Interviewer: The target is the HTH luxR-type domain of the nitrate/nitrite response regulator protein homolog from Haemophilus influenzae.

Target sequence: EDNPLDSLTDREMGVLRQIATGLSNKQIAAQLFISEETVKVHIRNLLRKLNVHSRVAATVLFFEQN

Starting binder: MSIFIRMFLSLSYKEQVEIIVRIMMKRNKFSKKELTDWLFDDFEDYLDEKGKKISKKVRKEFRKAAKAFVKGDISLDTFADFLESLLQ

Here is the predicted structure of the unmutated complex.
């Protein structure tokens, strides 16, 4: 229970993984076959769950665990 | 939470940007252009969380600074300073 990434749904983790590879919201949307608005919702949710305010910080957390 | 993560989260936005750009460039995941597009999305999301929208003026200024960074006319340090100033 020490890994903060464990709180993410499969979709949220998929979005975070794509963020960490350098994809923009538009590219993530295309890759996952969802709208940009849906991508933004996932990002807002994952940032809240990780208790960070930006994808920069979320990406560092991702790299630390991977 | 590791000591590195705690230290990272305590840093200014400028410092966080400088570190992440260096990490991403070292891992060979981004061109400078892709990094600036990625950072713009981050900046927009950050402002959205604060209930703010990026004005046309701010978007234009961001785009101008990003082009200069990609060309090598300004350093990462200068670009990160600029991004932080837009948050003020």
């Amino acid at each position: 229970e020490d890994n903060p990434l464990d709180s993410l749904t499969d979709r949220e983790m998929g979005v975070l993984r794509q963020i960490a590879t350098g994809l923009s919201n538009k590219q993530i949307a295309a890759q996952l076959f969802i709208s940009e608005e849906t991508v933004k919702v996932h990002i807002r949710n994952l940032l809240r769950k990780l208790n960070v305010h930006s994808r920069v910080a979320a990406t560092v957390l991702f790299f630390e665990q991977n | 939470m590791s000591i590195f993560i705690r230290m990272f989260l305590s840093l200014s936005y400028k410092e966080q940007v400088e570190i992440i750009v260096r990490i991403m460039m070292k891992r060979n995941k981004f061109s400078k252009k892709e990094l600036t597009d990625w950072l713009f999305d981050d900046f927009e999301d950050y402002l959205d969380e604060k209930g703010k929208k990026i004005s046309k003026k701010v978007r234009k200024e961001f785009r101008k600074a990003a082009k200069a960074f990609v060309k090598g006319d300004i350093s990462l340090d200068t670009f990160a300073d600029f991004l932080e100033s837009l948050l003020q």

Designer: Every structure here, and the effect of every sequence change, is inferred from computer prediction rather than measured.

Interviewer: In the binder's third helix, D41 and D42 hydrogen-bond to the target backbone, at N25 and R55/V56 respectively, and E49 bonds to target H53. With D41→E, D42→G and E49→S, is predicted binding stronger or weaker?

Designer: Stronger, so this becomes the incumbent, the design to beat. E41 keeps the N25 bond and adds a salt bridge to target R55, probably thanks to its longer reach. G42 gives up its bonds, while S49 still bonds to H53. The substitutions share the credit.

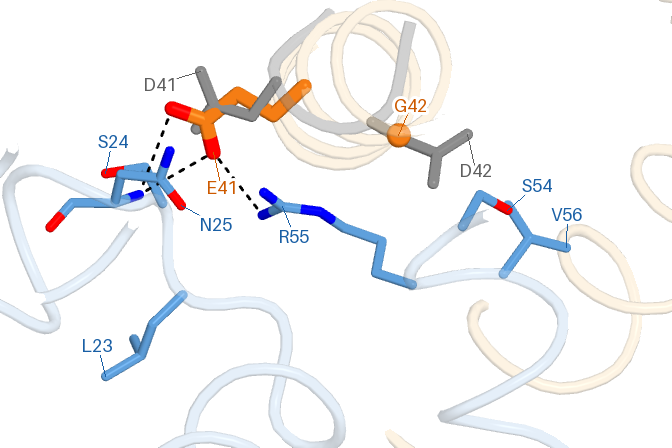
D41→E and D42→G near target N25, R55 and V56, with old side chains gray, new ones orange and target residues blue. Each close-up shows one of several predicted models, with close polar atoms joined by dashes; the text counts only contacts that most of the models share.

Interviewer: Binder loop residue M1 grazes target E1, and N28 bonds to the backbone of target A20. Do M1→I and N28→L hurt or help predicted binding?

Designer: They hurt. I1 meets target P4 and L28 meets T21, but leucine's side chain cannot hydrogen-bond, and the new packing may not compensate.

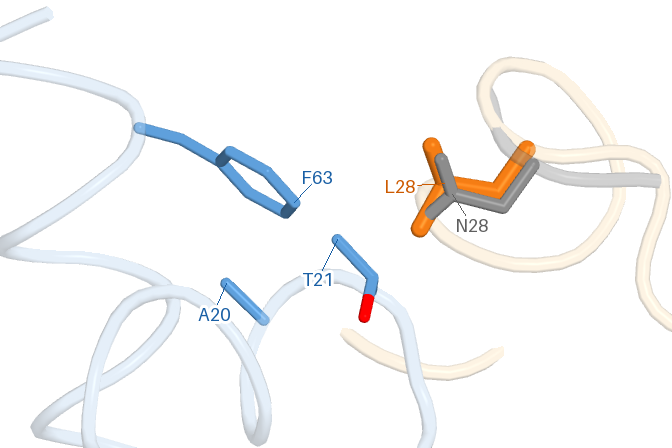
N28→L near target A20 and T21.

Interviewer: Binder F30 rests on target T21 and G22, while D45 salt-bridges target R55 and bonds to its backbone. Would F30→H with D45→F be expected to beat the incumbent?

Designer: Probably not; it falls short. H30 bonds to the T21 backbone and F45 lies against target I43, R44 and L47. Losing the charged grip on R55 is the likely cost.

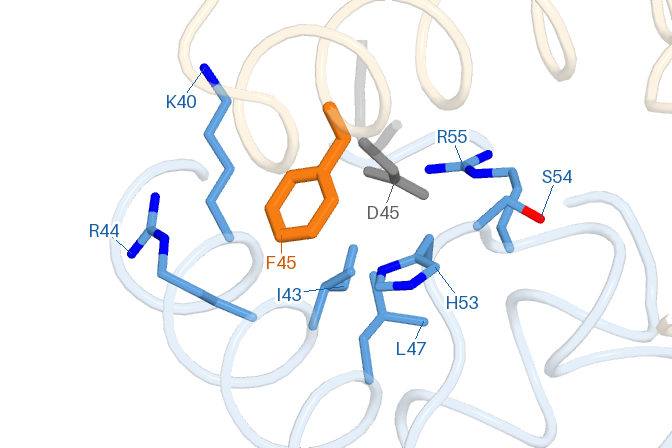
D45→F near target R44, L47 and R55.

Interviewer: Binder E41 engages target S24, N25 and R55, and D48 pairs with target R44. Is the modelled binder improved by E41→T and D48→F?

Designer: It appears not; predicted binding worsens. T41 and F48 still touch R55 and R44, but both salt bridges and the N25 bond disappear. These arginines seem to prefer acidic partners.

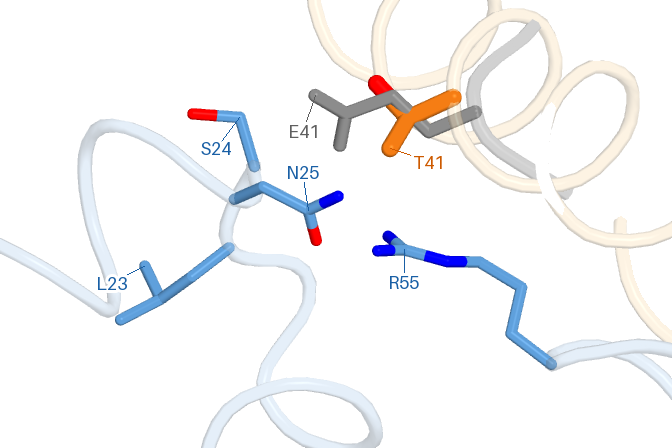
E41→T near target S24, N25 and R55.

Interviewer: Take M1→Q, L9→F and D48→E. M1 skims target E1, L9 skims target V52 and A57, and D48 has its R44 bridge. Does this design outperform the incumbent in prediction?

Designer: No, they perform alike, so the incumbent stays. F9 packs against target V52, A57 and L61, E48 preserves the bridge, and Q1 has no stable contact. The extra packing brings no evident net gain.

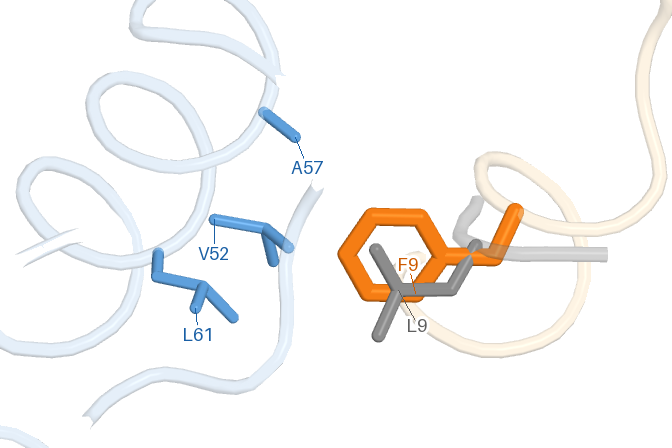
L9→F near target V52, A57 and L61.

Interviewer: In the binder's second helix, Q16 brushes target V56 and I23 sits against target F63. Would Q16→L with I23→W give a stronger or weaker predicted binder?

Designer: Weaker. W23 spans target V60 and F63, L16 makes only glancing contacts, and binder N28 loses its backbone bond. The bulky tryptophan may shift the fit.

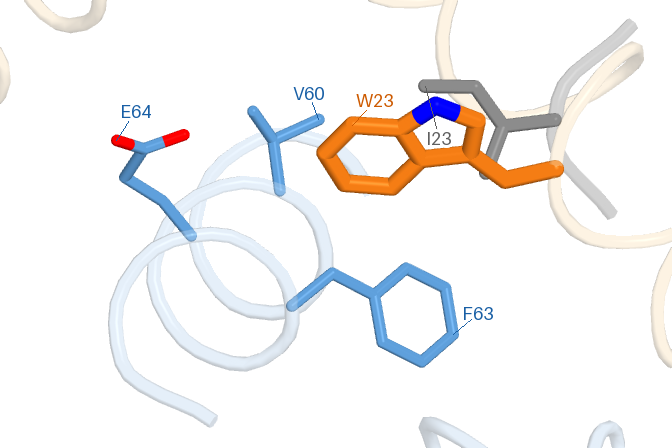
I23→W near target V60 and F63.

Interviewer: Return to binder F30, on target T21 and G22, and D45, paired with target R55. Do F30→H and D45→V hurt or help in the model?

Designer: They hurt. H30 again bonds to T21, and V45 touches target I43 without replacing the R55 bridge. That suggests a need for the acid, though H30 accompanies both replacements and could share the blame.

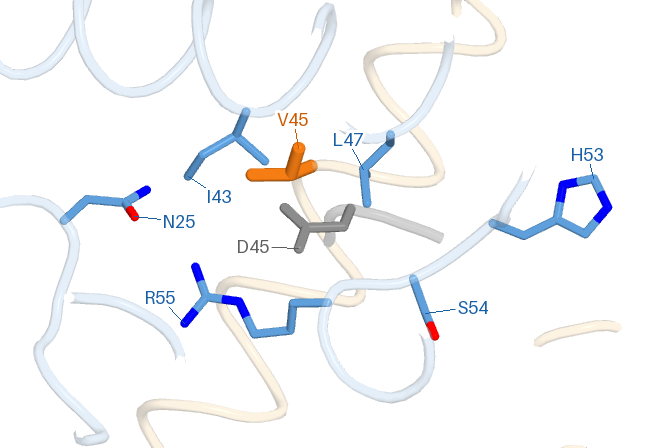
D45→V near target I43, L47 and R55.

Interviewer: Binder F8, in the first helix, covers target A57 and V60, while Q16 lightly meets target V56. Should F8→V with Q16→T beat the incumbent at predicted binding?

Designer: Probably not; it does worse. T16 settles against V56 and A57, but V8 retains only V60. Valine may be too small to cover this nonpolar patch.

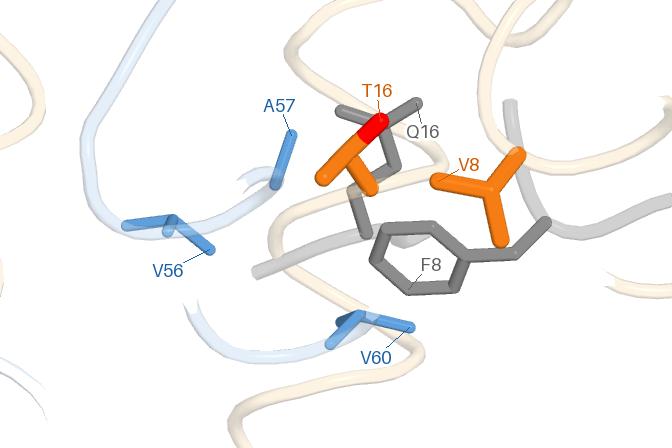
F8→V and Q16→T near target V56, A57 and V60.

Interviewer: Binder I20 packs against target V56 and T59, Q16 skims V56, and G42 skims target S54 and R55. Do Q16→V, I20→K and G42→M improve the prediction?

Designer: It appears not; predicted binding is far worse, and the binder cannot be placed reliably. With no contacts to read, I can only suspect that lysine buries a charge against V56, or that methionine crowds the space glycine leaves.

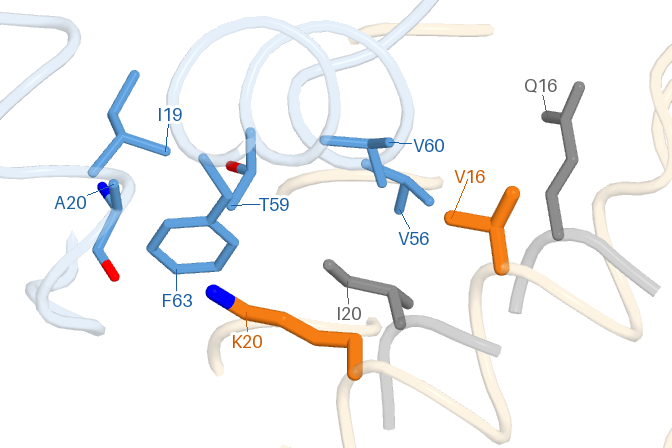
I20→K and Q16→V, overlaid on the incumbent's pose, near target V56, T59 and V60.

Interviewer: Binder F30 lies on target T21 and G22, and E34 has no lasting target contact. Does a design with F30→M and E34→Q outperform the incumbent computationally?

Designer: Yes, it does, and both substitutions carry forward. M30 keeps only G22, and Q34 still makes no stable contact, so the contacts don't explain the gain.

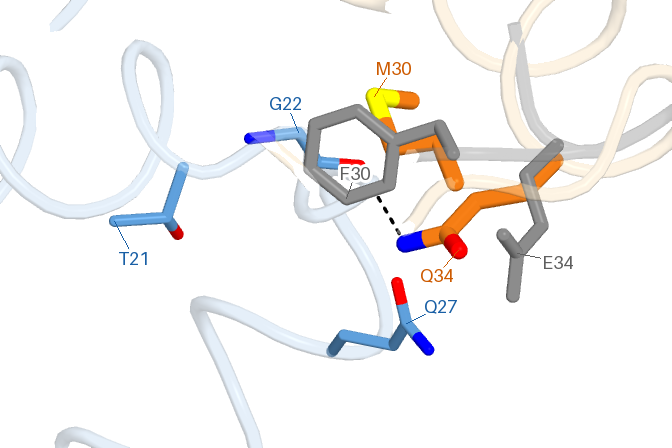
F30→M and E34→Q near target T21 and G22.

Interviewer: Binder I20 meets target V56 and T59. W38 bonds to the backbone of target I19 and packs against I19, G22, R55, V56 and T59. With I20→L and W38→F, is binding predicted to be stronger or weaker?

Designer: Stronger, making this the incumbent. L20 extends to target V60. F38 keeps I19, G22 and R55 but forfeits the hydrogen bond. The pair may fit this largely nonpolar surface better, though neither is tested alone.

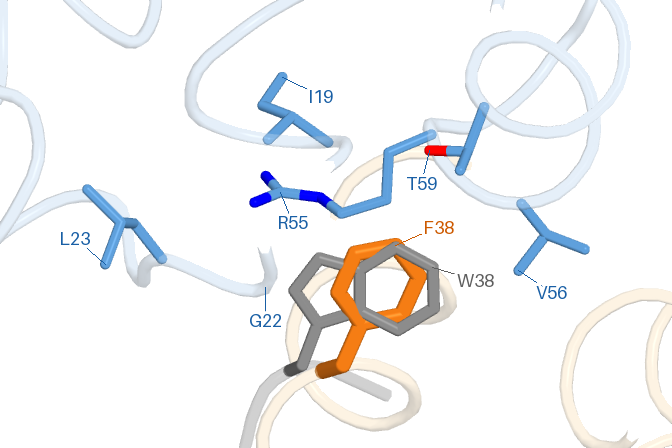
W38→F near target I19, G22 and R55.

Interviewer: Binder Y46 leans on target H53, their backbones hydrogen-bonded, and D48 bridges to target R44. Say whether Y46→R with D48→E hurts or helps predicted binding.

Designer: It hurts. R46 still touches H53, but the backbone bond goes, as do binder S49's bond to H53 and the R44 bridge. Since E48 held that bridge earlier, arginine may be disturbing this end of the helix.

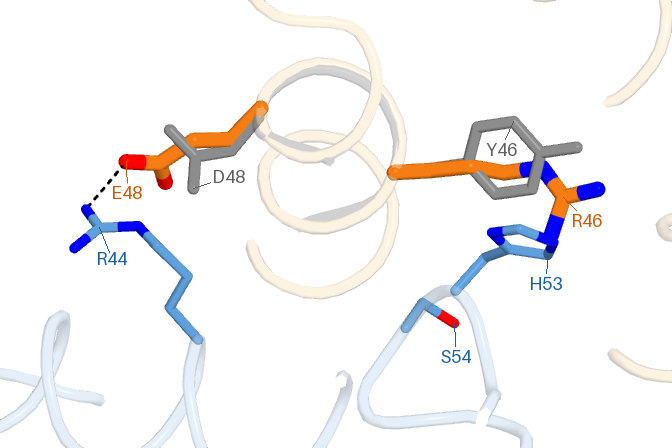
Y46→R and D48→E near target R44 and H53.

Interviewer: Binder F38 contacts target I19, G22 and R55, and S49 bonds to target H53. Would F38→L with S49→Q be expected to beat the incumbent?

Designer: Probably not; it falls far short. Q49 keeps H53 and adds a bond to the backbone of target V52, but L38 retains only R55, and binder E41 loses target N25. Position 38 may need an aromatic ring to fill its space.

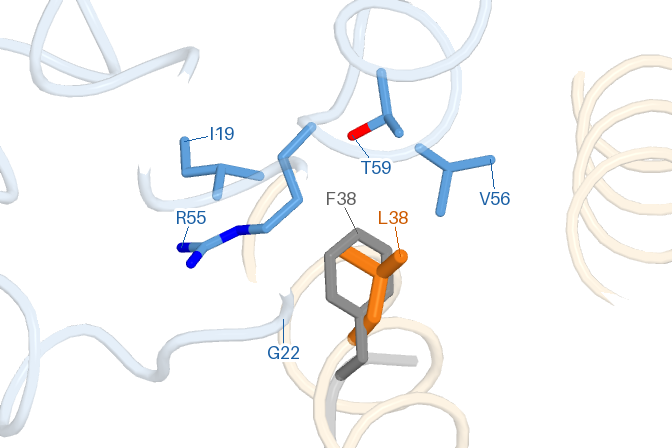
F38→L near target I19, G22 and R55.

Interviewer: Binder I5 rests on target L61 and E64, while D45 holds target R55 and touches L47 and S54. Is the modelled binder improved by I5→N and D45→G?

Designer: It appears not; predicted binding drops sharply. N5 keeps only L61, G45 loses its hold, and the binder's hydrogen bonds to target H53 vanish. Glycine removes the charge and may loosen the helix, while asparagine is a poor chemical match for leucine.

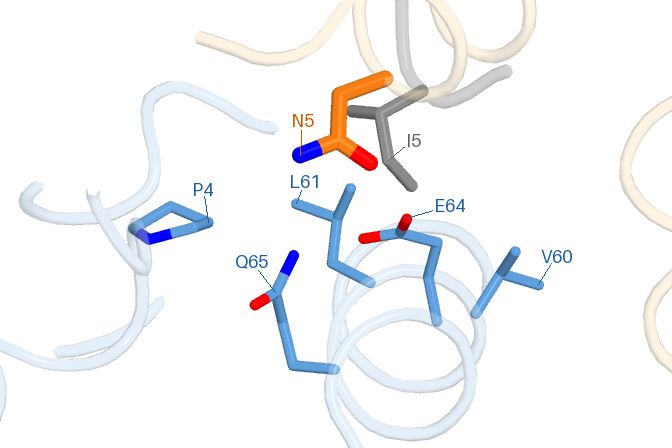
I5→N near target L61 and E64.

Interviewer: Binder M24 grazes target I19 through G22, T59 and F63, and K29, in the following loop, has no stable contact. Does M24→I with K29→I outperform the incumbent in prediction?

Designer: Yes, and it takes over. I24 only brushes F63, but I29 now packs against that ring as binder R27 leaves it. Binder Y13 and V17 gain target V56, and Q34 gains G22. This nonpolar packing plausibly outweighs losing N28's backbone bond.

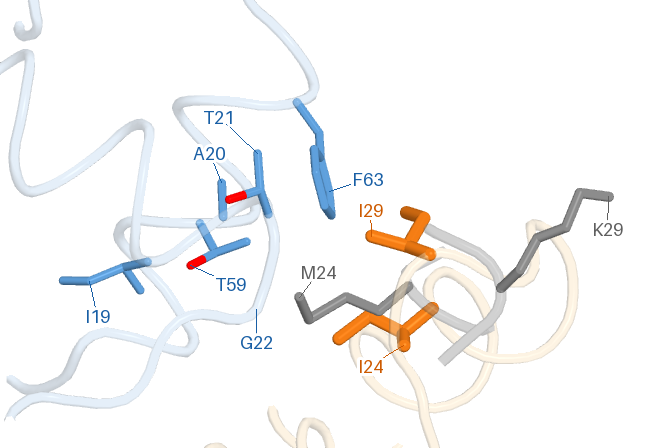
M24→I and K29→I near target A20, T59 and F63.

Interviewer: Binder Q34 now sits against target G22, and K50 skims target H53. Would Q34→R and K50→R make a stronger or weaker predicted binder?

Designer: Weaker. R34 keeps G22 and adds a bond to the backbone of target T21, while R50 has no steady partner. Those contacts offer no clear explanation.

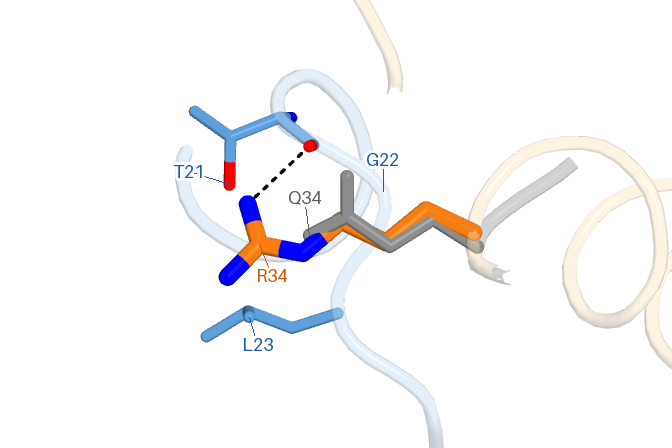
Q34→R near target T21 and G22.

Interviewer: Binder F4 packs against target E64, and Y46 against target H53. Do F4→R and Y46→H hurt or help predicted binding?

Designer: Neither, so the incumbent stands. R4 forms a salt bridge with E64, while H46 loses the backbone bond and only grazes target H53 and S54. A gain and a loss may cancel, or both may matter little.

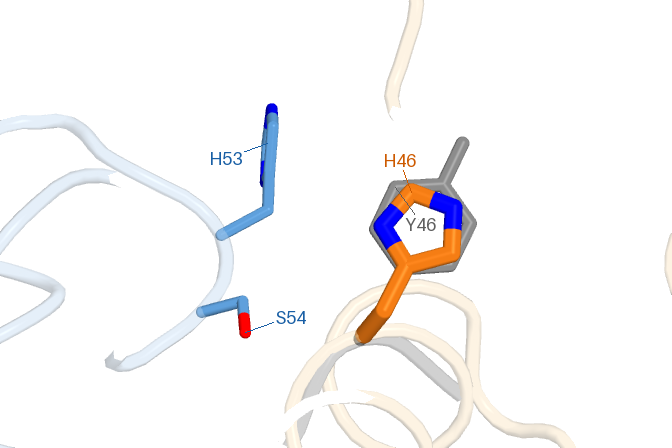
Y46→H near target H53 and S54.

Interviewer: Binder F8 covers target A57 and V60, I24 brushes target F63, and D37 has no lasting contact. Would F8→V, I24→V and D37→L be expected to beat the incumbent?

Designer: Probably not; the design falls short. V24 meets F63 and L37 meets target S24, but V8 trades A57 for L61, and binder I5 loses target E64. Both designs with V8 lose A57 and fare worse, hinting that the larger ring matters.

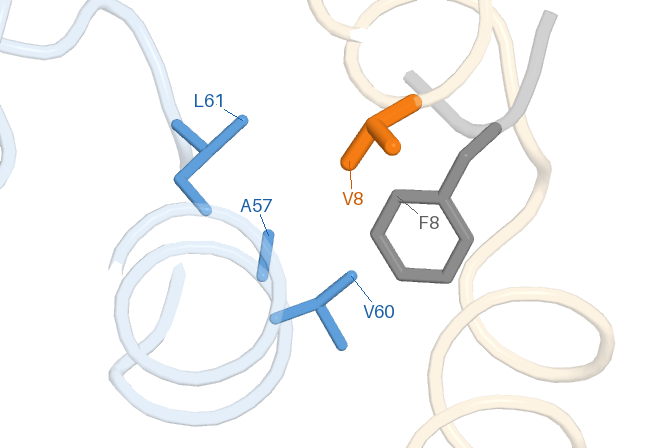
F8→V near target A57, V60 and L61.

Interviewer: Which design is best overall?

Designer: The one carrying I20→L, M24→I, K29→I, F30→M, E34→Q, W38→F, D41→E, D42→G and E49→S. It is predicted to bind far better than the start, with a confidently modelled interface.

Final binder: MSIFIRMFLSLSYKEQVEILVRIIMKRNIMSKKQLTDFLFEGFEDYLDSKGKKISKKVRKEFRKAAKAFVKGDISLDTFADFLESLLQ

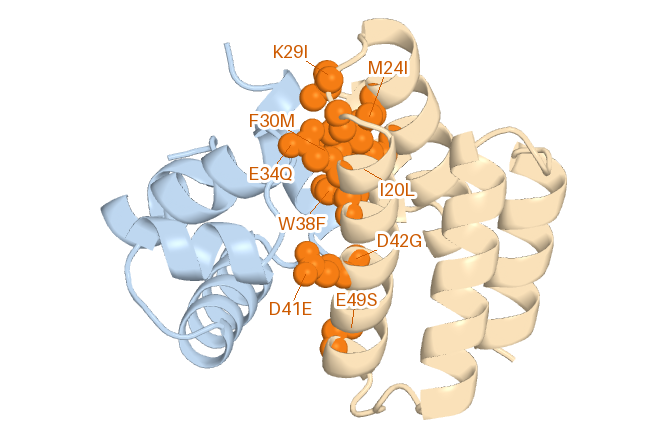
The whole final complex, with the target pale blue, the binder pale orange and side chains that differ from the start as orange spheres.

Interviewer: What does this target want from a binder?

Designer: The predictions favor nonpolar cover for the target helix running from V56 to E64: binder I5 on L61, F8 on A57 and V60, L20 on V56, T59 and V60, and I23 and I29 on F63. They also favor an aromatic ring at binder position 38, against target I19 and R55, with M30 and Q34 beside target G22.

On the polar side, they favor acids facing the target's arginines, E41 and D45 for R55 and D48 for R44, alongside a small G42, with Y46 and S49 at target H53. Since substitutions always come in groups, each preference is an inference. The predictions argue against removing those acids, shrinking F8 or F38, or putting charged or polar side chains at positions 20 and 5, and they give no reason to count on added bulk or an extra hydrogen bond alone.